# Editing a nanobody against a NUDIX hydrolase

The target is a NUDIX hydrolase from Planctomycetota, or possibly one domain of it. Its site consists mostly of strands, bordered by loops and helices.

Target sequence: MPDLWANTRVIGLIQRFDNAYLVCRAAGDPTVPWTFPTGETAPGESCEAAMRRCGESLLGMRLEIDVGQPPIAAVLEGRPMTLRYFFCGVLGERPPQPPRVEHRWVRKDELLTLPVDPLHADVIRWLAQQPL

Starting nanobody: QVQLQESGGGLVQAGGSLRLSCAASEHTSSIRVMGWFRQAPGKEREFVAAIRWSSGSTYYADSVKGRFTISRDNAKRTQYLQMSSLKPEDTAVYYCAARVRVPGSGWPNLWQYWGQGTQVTVSS

Structure prediction before any mutation:
Amino acid sequence: MPDLWANTRVIGLIQRFDNAYLVCRAAGDPTVPWTFPTGETAPGESCEAAMRRCGESLLGMRLEIDVGQPPIAAVLEGRPMTLRYFFCGVLGERPPQPPRVEHRWVRKDELLTLPVDPLHADVIRWLAQQPL
Amino acid sequence: QVQLQESGGGLVQAGGSLRLSCAASEHTSSIRVMGWFRQAPGKEREFVAAIRWSSGSTYYADSVKGRFTISRDNAKRTQYLQMSSLKPEDTAVYYCAARVRVPGSGWPNLWQYWGQGTQVTVSS
Repeated sequence: MPDLWANTRVIGLIQRFDNAYLVCRAAGDPTVPWTFPTGETAPGESCEAAMRRCGESLLGMRLEIDVGQPPIAAVLEGRPMTLRYFFCGVLGERPPQPPRVEHRWVRKDELLTLPVDPLHADVIRWLAQQPL
Repeated sequence: QVQLQESGGGLVQAGGSLRLSCAASEHTSSIRVMGWFRQAPGKEREFVAAIRWSSGSTYYADSVKGRFTISRDNAKRTQYLQMSSLKPEDTAVYYCAARVRVPGSGWPNLWQYWGQGTQVTVSS
């Protein structure tokens, strides 16, 4: 059987309480679309551990995972991948580190008009449909 | 399954104070966030305040920042909203809400549990 967990990309839907989500992109190029914080699992690493590691390494943020979504099969740059989205909150920020990515807090209704990586189009549409 | 029970609403004069409470009836180990929303007649329900249950970290809408304080008592499974310097525009039905950890199958509601609401009326 193929090991669907061997190439898993975790994606953080990091939420503020006022229905704002963290989007990020590589610093220094305003033409790069926004995306959600993401990383790949290392060998032997659980998806939740990978999600926490991404929060710390990309953003300097300690995350609490509220809920994870079922895996979604995808192909990224010709590679079969499994995607997993996690709703998260921020527990705290670590002491200052150089930012690895630029980030913004964006309300869910603004996500529909922001230039975001099309990989997330279905998720963004779903978020905008939620009443609160 | 979580049931939320609000109390503490009422009539108060402008500049006065009220304290709202919301008790969760069962198994608080699954609660991630509790919060307050409000809805004035003819308006959409709006966010007021929230507290992350594990850390006690708080967040407030700009319209209430500095006047309202959210807190929690883990042992009583209860959150509180201390409202001070009340204004007539704070008049609304106030709803307790909770976000719980849900084992993943499908896309969850972002706030899964709601109280029935408690009326706060601020007279001028």

The site includes acidic Glu48, Glu64 and Asp66 and hydrophobic Phe17, Val67, Phe87 and Trp126. Numbering is sequential along each chain and follows no antibody scheme. All structures and effects on binding are computed, not measured. Each mutant is compared with the parent sequence, the best nanobody up to that point.

## Val102Leu and Pro103Tyr

Problem: What comes of enlarging two neighbouring CDR3 residues with Val102Leu and Pro103Tyr?

Solution: The pair is expected to help, and both edits enter the parent sequence. Val102 rests against the target's Val67, whereas Leu102 forms a backbone-to-backbone hydrogen bond with target Asp66. Position 103 has no consistent partner before or after, and binder Trp111 gains contact with target Phe17. The loop may fit the strand better, though neither edit can be credited alone.

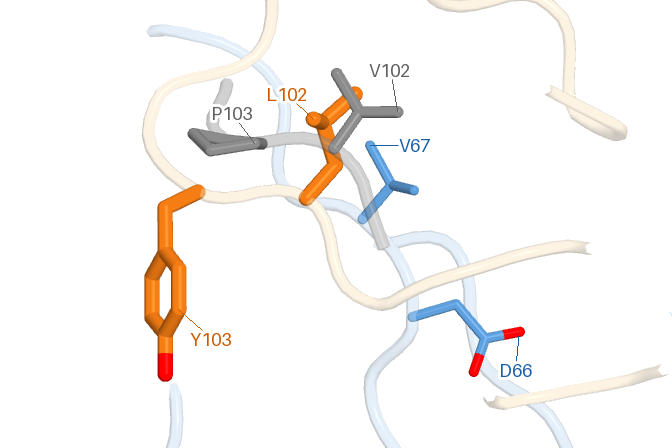
Pro103Tyr and Val102Leu beside target Asp66 and Val67, with old side chains gray, new ones orange and target residues blue. Each close-up shows one of several predicted models, with close polar atoms joined by dashes; only those that persist from model to model count as bonds in the text.

## Arg99Trp and Leu102Val

Problem: How does CDR3 respond to an aromatic ring from Arg99Trp and the reversal Leu102Val?

Solution: This is expected to hurt badly. In the parent sequence, Arg99 hydrogen-bonds to target Gln15 and forms a salt bridge with Asp66. The mutant cannot be placed reliably, so its contacts are unknown, but tryptophan has no charge to sustain that bridge.

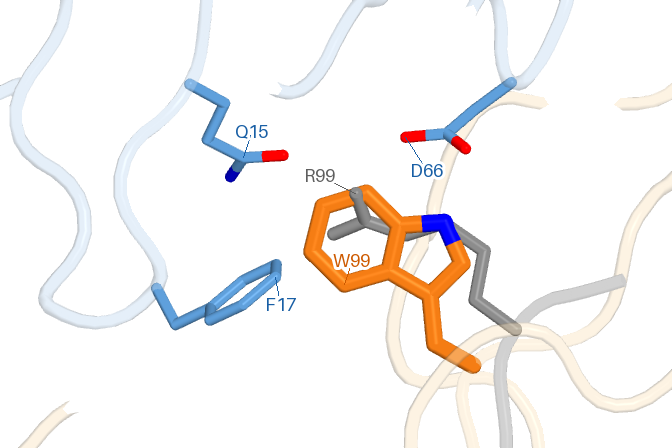
Arg99Trp with target Gln15, Phe17 and Asp66.

## Arg99Lys and Pro108Val

Problem: In CDR3, Arg99Lys keeps a positive charge and Pro108Val removes a backbone constraint. What follows?

Solution: The edits are expected to hurt greatly. Lys99 still pairs with target Asp66 but loses the bond to Gln15. Val108 keeps proline's contact with target Val67 and adds a backbone hydrogen bond to Gln69, while binder Ser54 loses its bond to target Glu64. Charge alone may not replace arginine's branched hydrogen-bonding group.

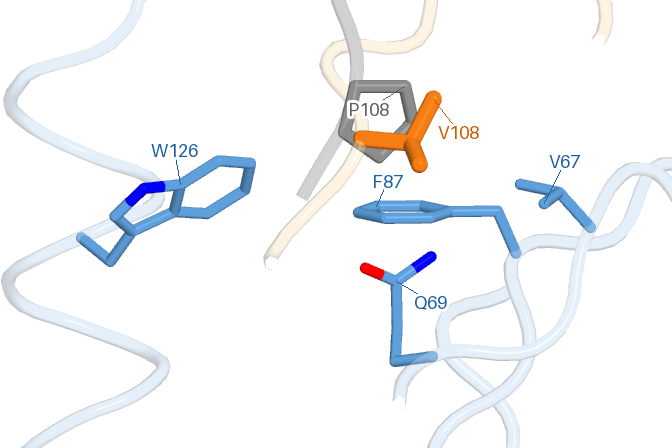
Pro108Val among target Val67, Gln69, Phe87 and Trp126.

## Arg32Gln and Arg52Gln

Problem: What happens when Arg32Gln in CDR1 and Arg52Gln in CDR2 introduce neutral amides?

Solution: Together they are expected to hurt severely. Both arginines form salt bridges with target Asp66, and Arg52 has another with Glu64. No dependable complex emerges for the mutant, plausibly because glutamine cannot balance this acidic patch.

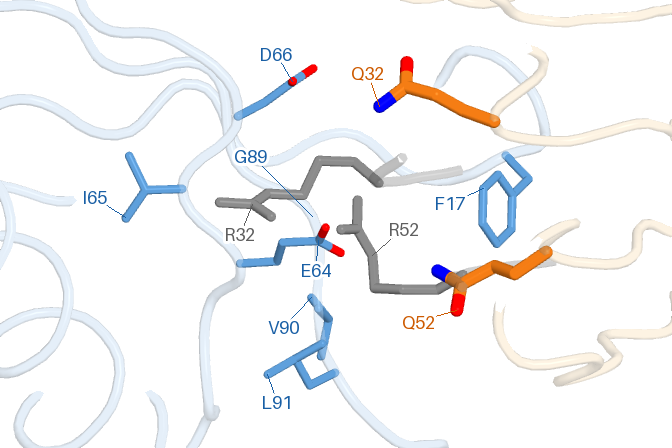
Arg52Gln and Arg32Gln near target Glu64, Ile65 and Asp66.

## Trp107Met and Trp111Leu

Problem: Trp107Met and Trp111Leu put smaller hydrophobic residues in CDR3. How does the mutant fare?

Solution: The swap is expected to hurt a great deal. Trp107 lies against target residues including Tyr85, Val123 and Trp126, and Trp111 meets target Phe17. Smaller side chains probably cannot cover the same surface, although the mutant's placement is too uncertain to show this.

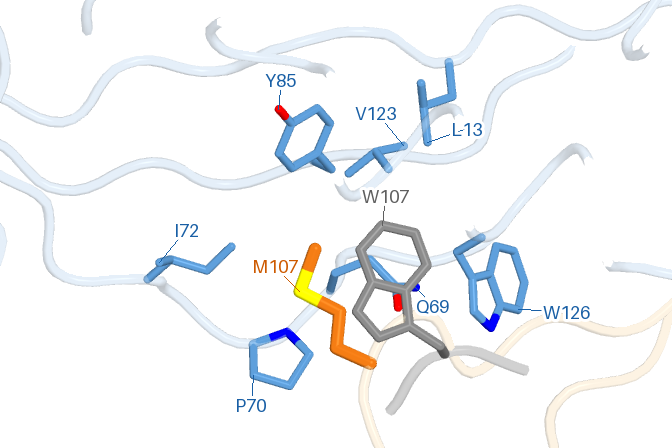
Trp107Met with target Gln69, Tyr85, Val123 and Trp126.

## Ser105Asp and Pro108Phe

Problem: What if CDR3 gains an acid through Ser105Asp and an aromatic ring through Pro108Phe?

Solution: Doing so is expected to hurt sharply. Ser105 only grazes target Pro70, while Pro108 sits against target Val67. The mutant has no trustworthy binding geometry, leaving the charge, the bulk or both as possible causes.

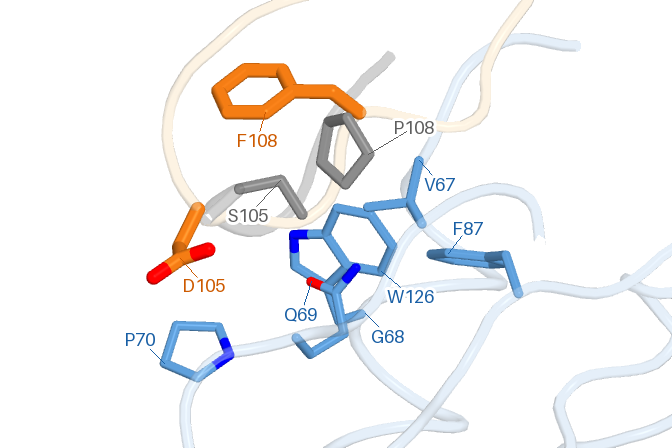
Pro108Phe and Ser105Asp near target Val67, Gln69 and Pro70.

## Val33Tyr and Tyr59Phe

Problem: Val33Tyr enlarges a CDR1 residue, and Tyr59Phe removes a CDR2 hydroxyl. What is the result?

Solution: The combination is expected to hurt substantially. Both positions still touch target Phe17, and Tyr33 adds a hydrogen bond to Glu64, but Phe59 loses target Arg16 and the hydrogen bond to Asp18. Binder Arg52 also loses its bridge to target Asp66, suggesting a disturbance that outweighs the new contacts.

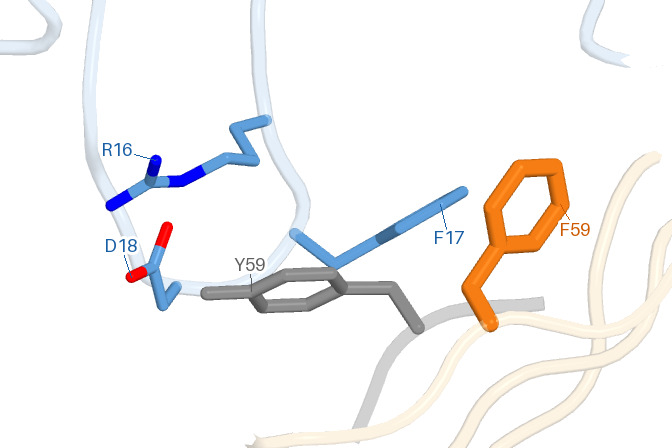
Tyr59Phe beside target Arg16, Phe17 and Asp18.

## Arg99Gln and Leu102Val

Problem: How does polar, uncharged Arg99Gln perform alongside Leu102Val in CDR3?

Solution: These edits are expected to hurt heavily. Glutamine could in principle hydrogen-bond to target Gln15, but cannot reproduce arginine's salt bridge with Asp66. Without a reliable model of the complex, the fate of the backbone bond at binder position 102 is unknown.

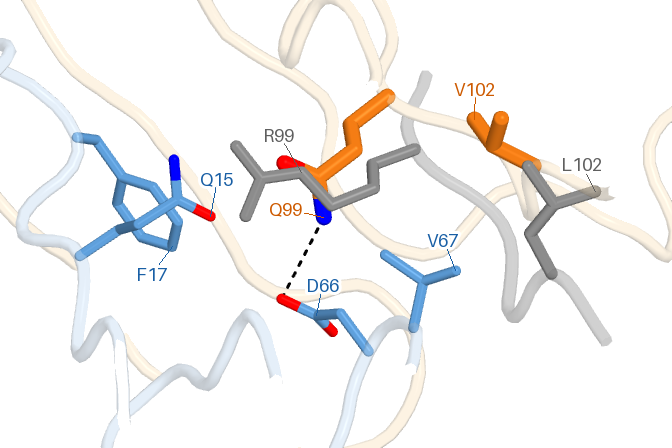
Arg99Gln and Leu102Val with target Gln15, Phe17, Asp66 and Val67.

## Leu102Ser and Pro108Ile

Problem: What do the smaller residue of Leu102Ser and the branched one of Pro108Ile bring to CDR3?

Solution: They are expected to help, and both join the parent sequence. Ser102 keeps the backbone bond to target Asp66 and adds one to Gly68. Ile108 retains contact with target Val67 and bonds through its backbone to Gln69, perhaps using the amide hydrogen that proline lacks. Better backbone pairing may outweigh the contacts lost elsewhere, including binder Trp111 with target Phe17.

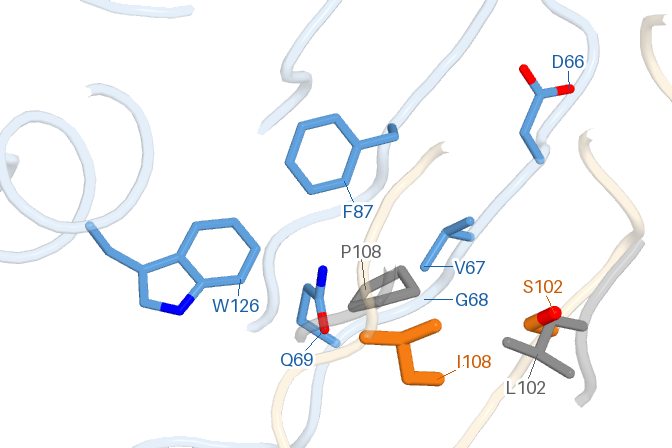
Pro108Ile and Leu102Ser along target Asp66, Val67, Gly68 and Gln69.

## Ser102Val and Asn109Ser

Problem: Where do the CDR3 edits Ser102Val and Asn109Ser lead?

Solution: Predicted binding is essentially unchanged, so the parent sequence stays. Val102 keeps serine's backbone bonds and touches target Val67. Asn109 merely brushes target Trp126 and Gln130, whereas Ser109 hydrogen-bonds to Gln130. The added contacts bring no evident gain.

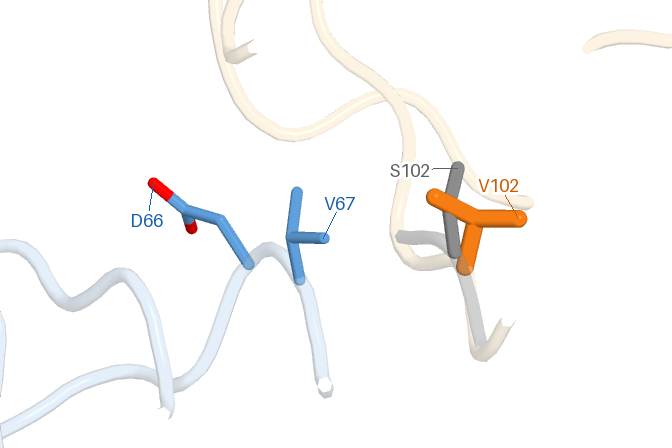
Ser102Val beside target Asp66 and Val67.

## Ala50Arg and Asn109Trp

Problem: What is the effect of adding bulk with Ala50Arg in CDR2 and Asn109Trp in CDR3?

Solution: It is expected to hurt considerably. Trp109 reaches target Phe87, Trp126 and Gln130, but Arg50 loses alanine's contact with target Phe17 and finds no lasting replacement. Binder Arg32 also loses contacts along target Glu64 to Asp66. Arginine may be too large or too charged for position 50.

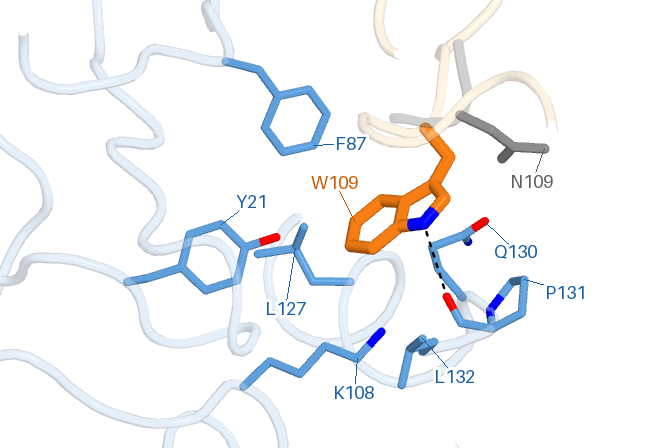
Asn109Trp near target Phe87, Gln130 and Pro131.

## Arg99Lys and Gln112Arg

Problem: Arg99Lys and Gln112Arg together make CDR3 more positive. How does binding respond?

Solution: The change is expected to hurt greatly. The nanobody shifts, and Lys99 touches target Phe17 instead of Gln15 and Asp66. Arg112 loses glutamine's faint contact with target Val67, and binder Arg101 no longer pairs with target Glu48. The placement of charge seems to matter more than its total.

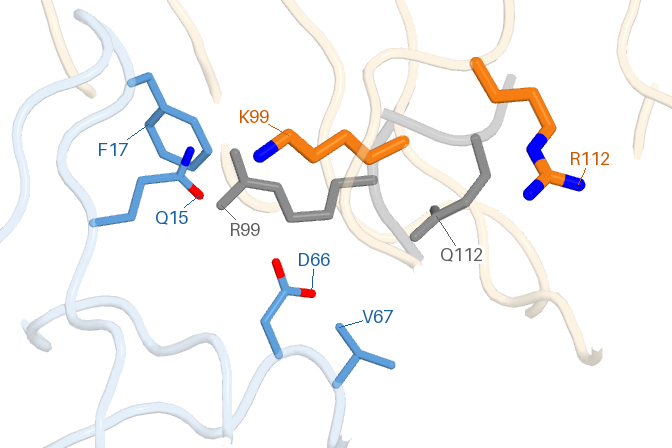
Arg99Lys and Gln112Arg with target Gln15, Phe17, Asp66 and Val67.

## Arg52Tyr and Ile108Thr

Problem: What follows when Arg52Tyr in CDR2 and Ile108Thr in CDR3 each introduce a hydroxyl?

Solution: The pair is expected to hurt badly. Tyr52 touches target Phe17 and Glu64 but gives up the salt bridges to Glu64 and Asp66. Thr108 keeps the backbone bond to target Gln69 yet loses Val67. Lost charge pairing and lost hydrophobic contact could both contribute.

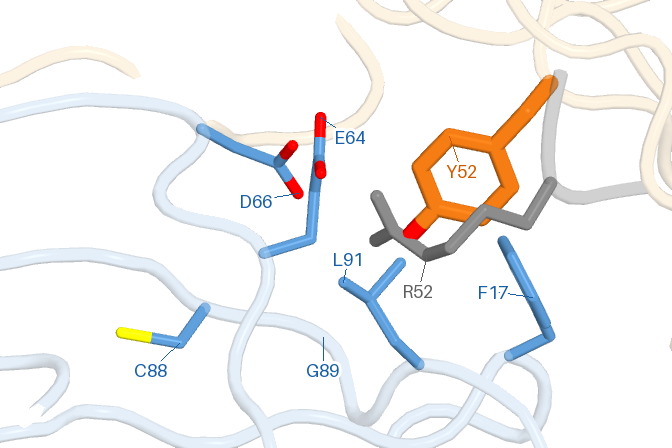
Arg52Tyr among target Phe17, Glu64, Asp66 and Leu91.

## Ser102Ile and Ile108Phe

Problem: How does CDR3 take the larger hydrophobic residues of Ser102Ile and Ile108Phe?

Solution: They are expected to hurt severely. Ile102 loses the backbone bonds to target Asp66 and Gly68. Phe108 trades its contact with target Val67 and bond to Gln69 for glancing touches. The extra bulk may push the loop off the strand.

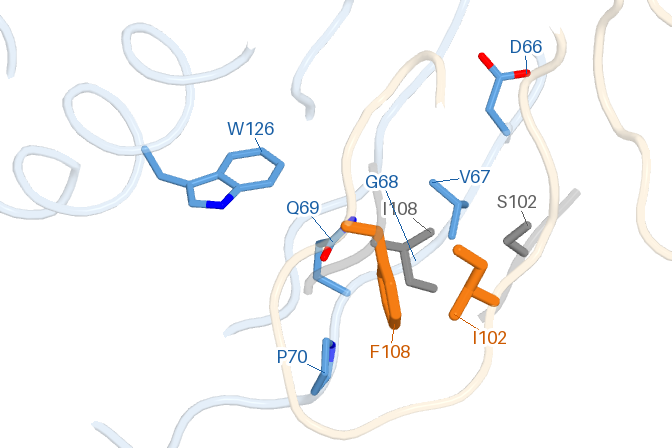
Ile108Phe and Ser102Ile near target Asp66, Val67, Gly68 and Gln69.

## Val33Phe and Ser102Val

Problem: What results from Val33Phe in CDR1 with Ser102Val in CDR3?

Solution: This pairing is expected to hurt a great deal, and the mutant's position on the target is uncertain. Val33 sits against target Phe17, where a ring may not fit. Val102 is tolerated alongside Asn109Ser, so suspicion falls mainly on Phe33.

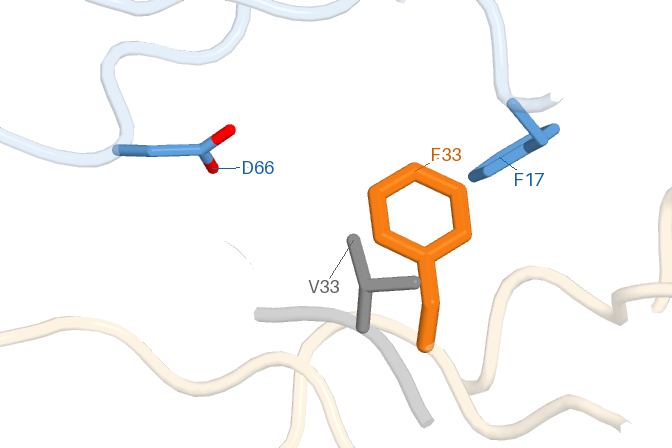
Val33Phe beside target Phe17 and Asp66.

## Val102Ser, Pro103Tyr and Pro108Ile

The best design carries these three edits and is predicted to bind far better than the starting nanobody. In its confidently modelled interface, Tyr103 hydrogen-bonds to target Glu48 and lies against Gly68 and Phe86.

Final sequence: QVQLQESGGGLVQAGGSLRLSCAASEHTSSIRVMGWFRQAPGKEREFVAAIRWSSGSTYYADSVKGRFTISRDNAKRTQYLQMSSLKPEDTAVYYCAARVRSYGSGWINLWQYWGQGTQVTVSS

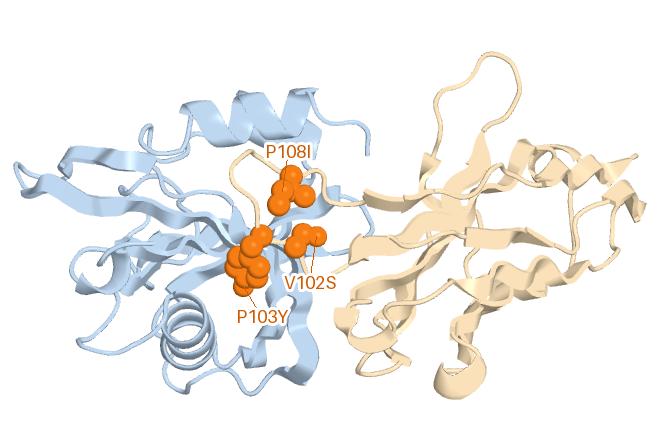
The whole final complex, with the target pale blue, the binder pale orange and side chains that differ from the start as orange spheres.

## What this target wants

The predictions favor arginines at binder positions 32, 52 and 99, facing the target's Glu64 and Asp66 patch, with binder Arg101 and Tyr103 meeting target Glu48. They also favor a CDR3 backbone bonded to target Asp66, Gly68 and Gln69, with serine or possibly valine at 102 and isoleucine at 108. Binder Trp107 supplies a broad aromatic face for target Tyr85, Val123 and Trp126, while compact Val33 and Ala50 join binder Tyr59 around target Phe17.

The predictions disfavor mutants that replace the arginines at 32, 52 or 99, enlarge 33 or 50, shrink the CDR3 tryptophans, or put phenylalanine at 108. Each of those edits comes paired with another, so its individual cost remains an inference.